The surface this antibody Fv covered ran from a helix, through the loop that follows it, and across to neighboring strands. It belonged to a DUF1161 domain-containing protein. Every structure you will hear about was computed, so take each effect on binding as a prediction, not a measurement.

The target sequence: MKKLVLAAALLSLAGTTLAAGKPCEELKSEIAAKIDANGATHYSLEVVDKGAAADGKVVGSCEAGTKEIVYKRG

The starting design: VH: QVQLVQSGAEVKKPGSSVKVSCKASGYTSSDPGFSWVRQAPGQGLEYLGYILPFMDITNYNDKFKGRVTITADKSTSTAYMELSSLRSEDTAVYYCARLEEKSKGDGLAVWGQGTMVTVSS VL: DVVMTQSPLSLPVTLGQPASISCRSSQSLLDSNGDNLLYWFQQRPGQSPRRLIYKASNRDSGVPDRFSGSGSGTDFTLKISRVEAEDVGVYYCMQSLGEFDTFGQGTKLEIK

Numbering runs sequentially along each chain, without an antibody scheme, and binder residues are marked VH or VL.

We began with two mutations in CDR-L3, VL leucine 97 to phenylalanine and VL phenylalanine 100 to threonine. The leucine rested against target His42, while the old phenylalanine only grazed target Arg73. Basically, the pair pushed predicted binding upward, and this became the working design. VL Phe97 kept the packing on His42 and added a backbone hydrogen bond, VL Thr100 still grazed Arg73, and VH Asp106 gained contact with target Ala40. An aromatic ring may suit the flat face of a histidine, but neither mutation could be credited alone.

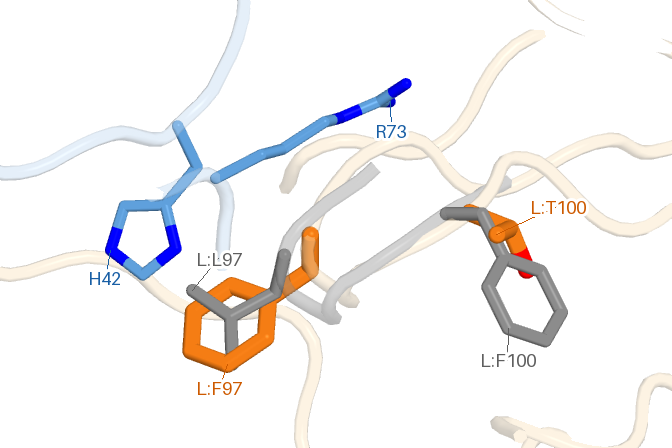
VL leucine 97 to phenylalanine and phenylalanine 100 to threonine beside target His42 and Arg73, with old side chains gray, new ones orange and target residues blue. In every panel, a dashed line is a polar contact in that particular model; the text goes by what most predictions agree on, which may be fewer bonds.

The next round took VL glutamate 99 to tryptophan, where the glutamate brushed target Arg73 and Gly74. This mutation in the binding region was predicted to disfavor binding strongly, and it was dropped. The variant had no reliable placement on the target, so we could only suspect that a bulky ring fitted poorly, or that negative charge near the arginine mattered.

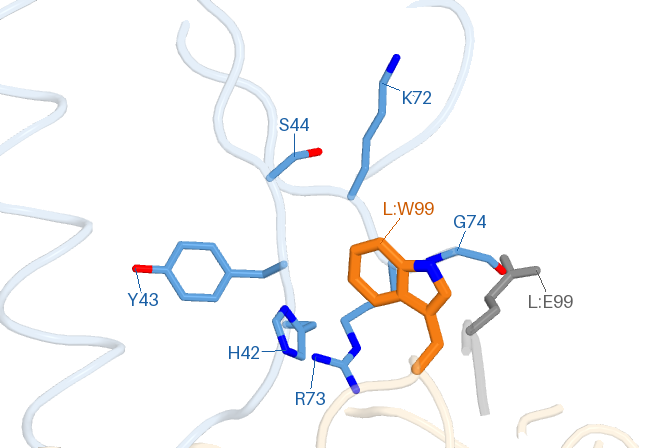
VL glutamate 99 to tryptophan, with target residues including His42, Arg73 and Gly74.

Next door came VL glycine 98 to leucine. The glycine also lay at the fringe of target Arg73 and Gly74. The leucine form was expected to grip the target less tightly, so the working design stood. Its bound arrangement was uncertain too, but perhaps the loop needed a turn that glycine makes easily.

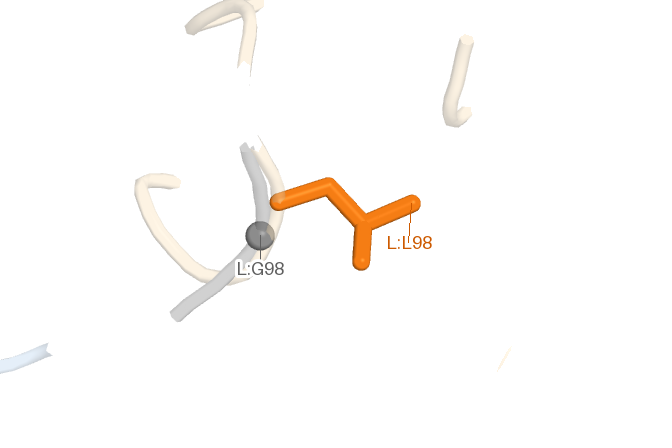
VL glycine 98 to leucine, with no target residue near enough to be drawn.

A change was then made in CDR-H3: VH aspartate 106 to glycine, removing a side chain that leaned on target Ala40 and Thr41. The computed outcome for binding was an improvement, and the mutation was kept. The glycine only skimmed Thr41, but VH Lys102 gained packing on target Asp36 and Thr41, and VL Leu37 also reached Thr41. Removing a carboxylate, which is costly to bury, plausibly let the neighbors close in.

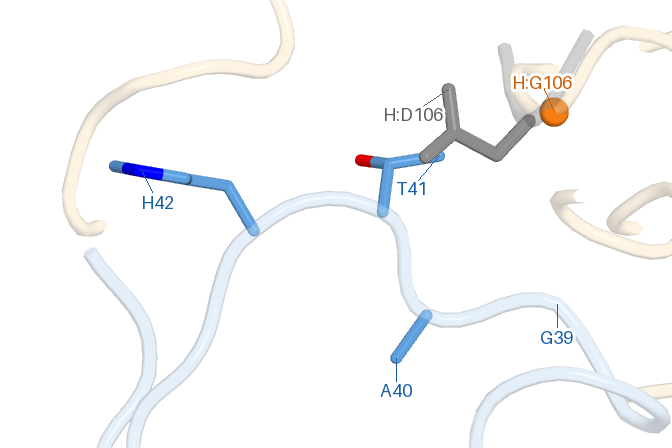
VH aspartate 106 to glycine, beside the target loop from Gly39 to His42.

Round five paired VL tyrosine 39 to alanine with VL glutamate 99 to leucine. The tyrosine lightly touched target Thr41, as the glutamate did target Arg73 and Gly74. Once these were made, the predicted interaction was severely undermined, and neither was kept. No dependable complex emerged. Both variants lacking VL Glu99 had now fared badly, though here the lost tyrosine could equally have been responsible.

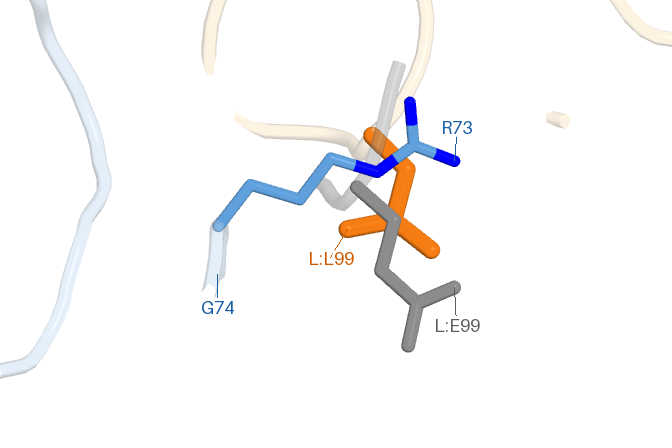
VL glutamate 99 to leucine, near target Arg73 and Gly74.

Then came VL aspartate 101 to alanine, at a residue that formed a salt bridge with target Arg73. Given this mutation, the model expected greatly diminished binding, so the aspartate stayed. The variant could not be positioned with confidence. Alanine offers an arginine neither charge nor side-chain hydrogen bonds, which made the missing bridge the likely cause.

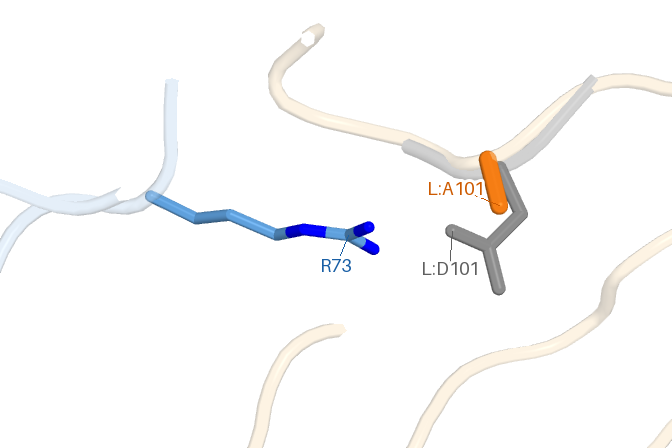
VL aspartate 101 to alanine near target Arg73, with the variant laid onto the earlier design's pose.

Round seven tried VL phenylalanine 97 to tyrosine. The phenylalanine held target His42 through packing and a backbone hydrogen bond. Basically, the mutation moved predicted binding almost nowhere, and the working design kept phenylalanine. Tyrosine made the same contacts, suggesting that the ring did the work and the hydroxyl added little.

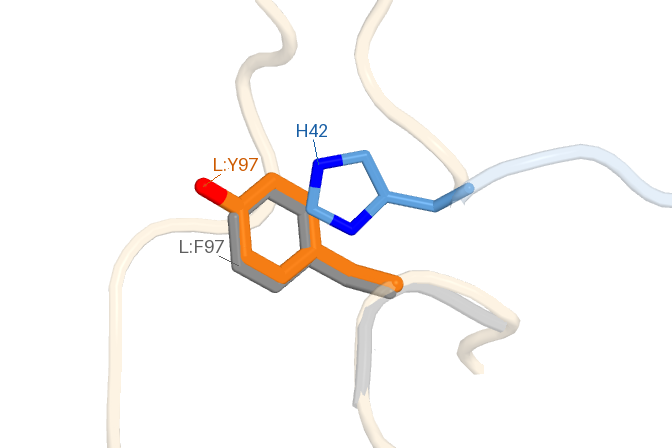
VL phenylalanine 97 to tyrosine, against target His42.

Back in CDR-H3, the mutation was VH glutamate 101 to tyrosine, where the glutamate sat against Ala37 of the target helix. In the model this change disfavored binding, and it was set aside. Tyrosine still met Ala37, while VH Lys102 gained a salt bridge to target Asp36 and lost its packing on target Thr41. That may have been a poor trade, since exposed salt bridges often contribute little.

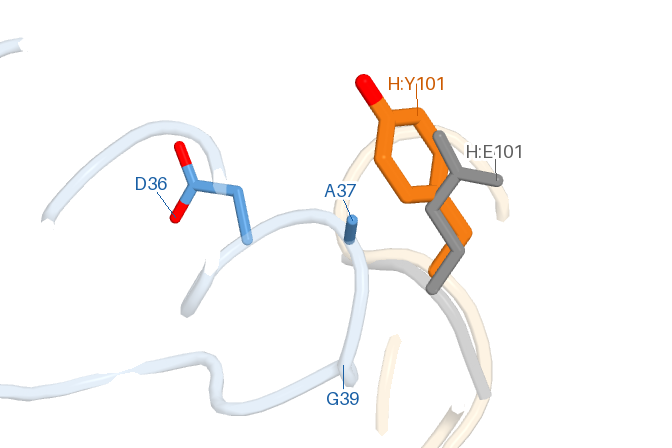
VH glutamate 101 to tyrosine, with target Asp36, Ala37 and Gly39.

In CDR-H2 we had VH phenylalanine 54 to arginine. The ring lay along the target helix, on Lys34, Ile35 and Asn38. The arginine form was predicted to hold the target less tightly and went no further. Of those three it kept only Asn38, with packing and a backbone hydrogen bond, while VH Met55 shifted from target Val59 to Lys34. A charged side chain was probably a poor cover for this largely nonpolar patch.

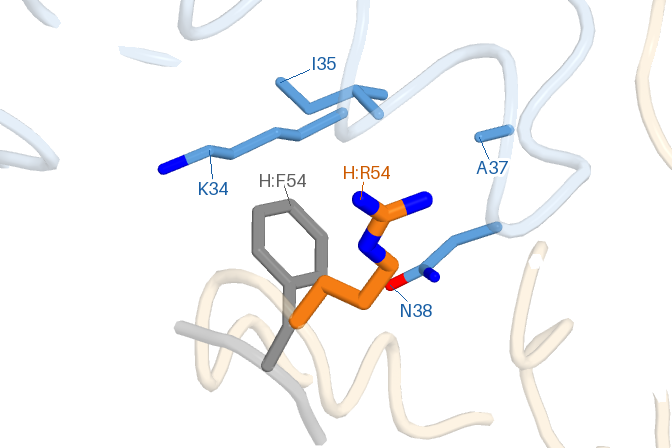
VH phenylalanine 54 to arginine, with target Lys34, Ile35, Ala37 and Asn38.

The following change was in CDR-L1: VL leucine 37 to proline, at a residue nestled against target Thr41 and His42. The predicted outcome was a decline, so leucine remained. Proline made no lasting target contact, and Thr41 also lost its packing with VH Lys102 and its hydrogen bonding with VL Ser96. The leucine seemed to support a whole cluster around that threonine.

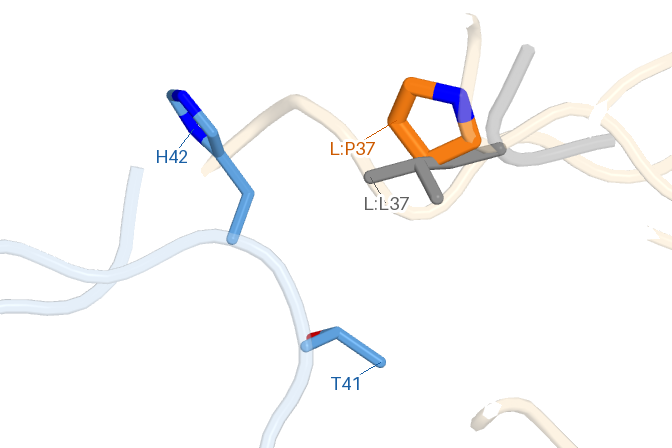
VL leucine 37 to proline, near target Thr41 and His42.

Round eleven took VH leucine 99 to alanine, where the leucine covered target Gly39. Once that was done, the modeled interaction was weakened, and the working design was unchanged. Alanine still touched Gly39, but VL Ser96 lost a backbone hydrogen bond to target Thr41. Because glycine has no side chain, the binder may have needed to supply the bulk there.

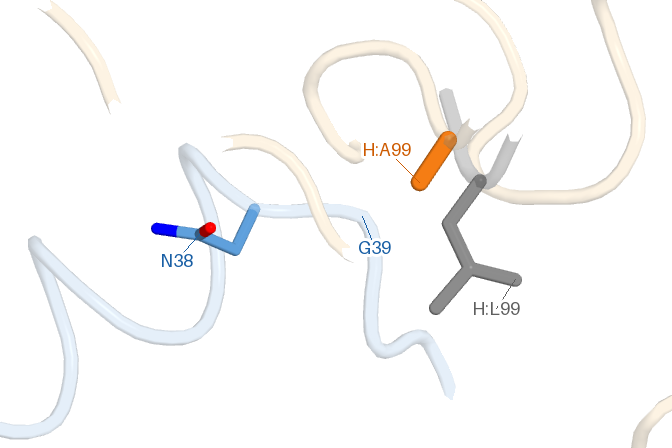
VH leucine 99 to alanine, beside target Asn38 and Gly39.

Next, VH proline 32 to leucine came together with VL phenylalanine 97 to threonine. The proline, in CDR-H1, just reached target Asn38, and the phenylalanine lay on target His42. Given both mutations, the model expected diminished binding, and the pair was discarded. VH Leu32 gained packing and a backbone hydrogen bond with Asn38. VL Thr97 kept its backbone bond to His42 but lost the packing, and VH Asn59 lost a hydrogen bond to target Arg73. That fitted a preference for a ring at VL 97, without isolating it.

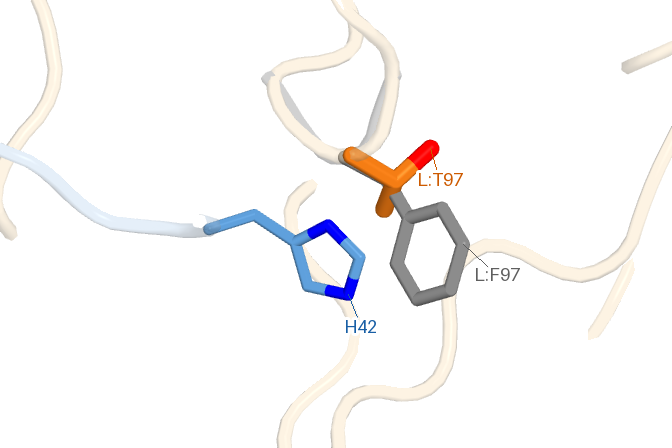
VL phenylalanine 97 to threonine near target His42, with the old binder laid onto the new pose.

We returned to CDR-H2 with VH aspartate 56 to serine. The aspartate had a backbone hydrogen bond with target Lys57. Basically, this pushed computed binding upward, and serine joined the working design. It hardly touched Lys57, and VH Met55 made a backbone bond to that lysine instead. The loop may have settled more comfortably against the strand, though the exchange alone did not explain the gain.

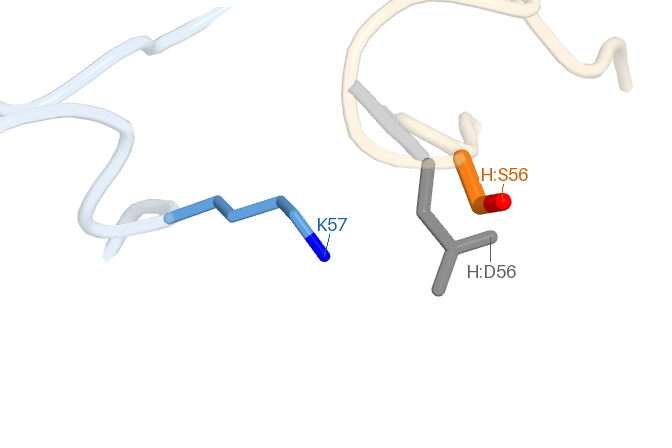
VH aspartate 56 to serine, beside target Lys57.

Another round combined VH phenylalanine 54 to lysine with VL threonine 100 to alanine. The phenylalanine now covered target Ile31, Lys34 and Ile35, with a backbone bond to Asn38, while the threonine grazed target Arg73. Together these mutations were predicted to disfavor binding heavily, and both were rejected. VH Lys54 contacted only Asn38, and VL Ala100 still grazed Arg73. VH Met55 moved onto Ile31 and Lys34 but gave up its bond to target Lys57, and VH Pro53 came off Asn38. The resemblance to the arginine variant pointed toward the lost ring, although the alanine may have contributed.

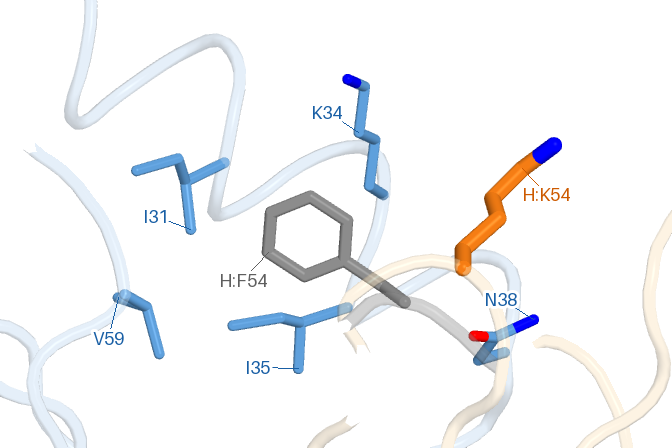
VH phenylalanine 54 to lysine, with target Ile31, Lys34, Ile35, Asn38 and Val59.

Then came VH leucine 108 to isoleucine, at a CDR-H3 position with no persistent target contact. The isoleucine form was predicted to grip more tightly, and it was carried forward. It likewise stayed off the target, but neighboring VH Gly107 gained a backbone-to-backbone hydrogen bond with target Gly39. Isoleucine branches closer to the main chain, which may have steered the loop into place.

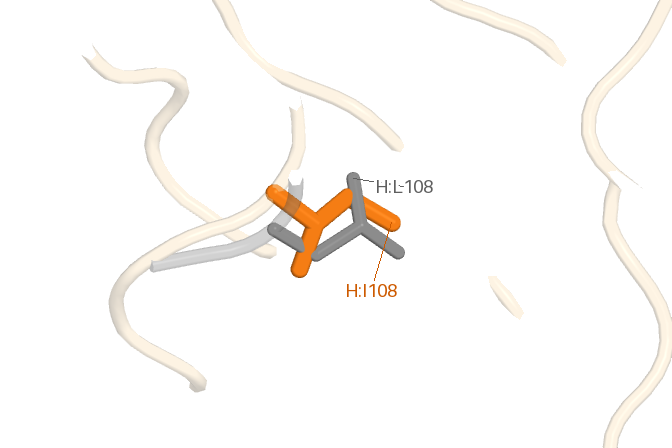
VH leucine 108 to isoleucine, with no target residue close enough to be shown.

That variant was the best overall, with a confidently modeled interface and far better predicted binding than the start. It carried VL Phe97 and Thr100, along with VH Ser56, Gly106 and Ile108.

The final design: VH: QVQLVQSGAEVKKPGSSVKVSCKASGYTSSDPGFSWVRQAPGQGLEYLGYILPFMSITNYNDKFKGRVTITADKSTSTAYMELSSLRSEDTAVYYCARLEEKSKGGGIAVWGQGTMVTVSS VL: DVVMTQSPLSLPVTLGQPASISCRSSQSLLDSNGDNLLYWFQQRPGQSPRRLIYKASNRDSGVPDRFSGSGSGTDFTLKISRVEAEDVGVYYCMQSFGETDTFGQGTKLEIK

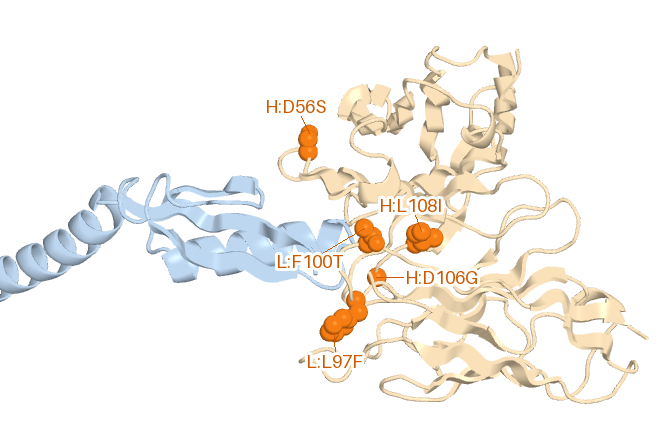
The whole final complex, with the target pale blue, the binder pale orange and side chains that differ from the start as orange spheres.

So what did this target want? On its helix and adjacent strands, the predictions favored nonpolar cover from VH Phe54, with VH Met55 and Ile57 alongside. On its loop, they favored leucine at VH 99 over Gly39, leucine at VL 37 against Thr41 and His42, and an aromatic ring at VL 97 on His42. Its Arg73 called for an acidic partner, VL Asp101. Around those anchors, they preferred small residues at VH 56 and 106 and isoleucine at VH 108, apparently because these helped neighbors make contact. They argued against a positive charge at VH 54, proline at VL 37, trimming VL Asp101 or VH Leu99 to alanine, and putting bulky, uncharged side chains in place of VL Gly98, VL Glu99 or VH Glu101.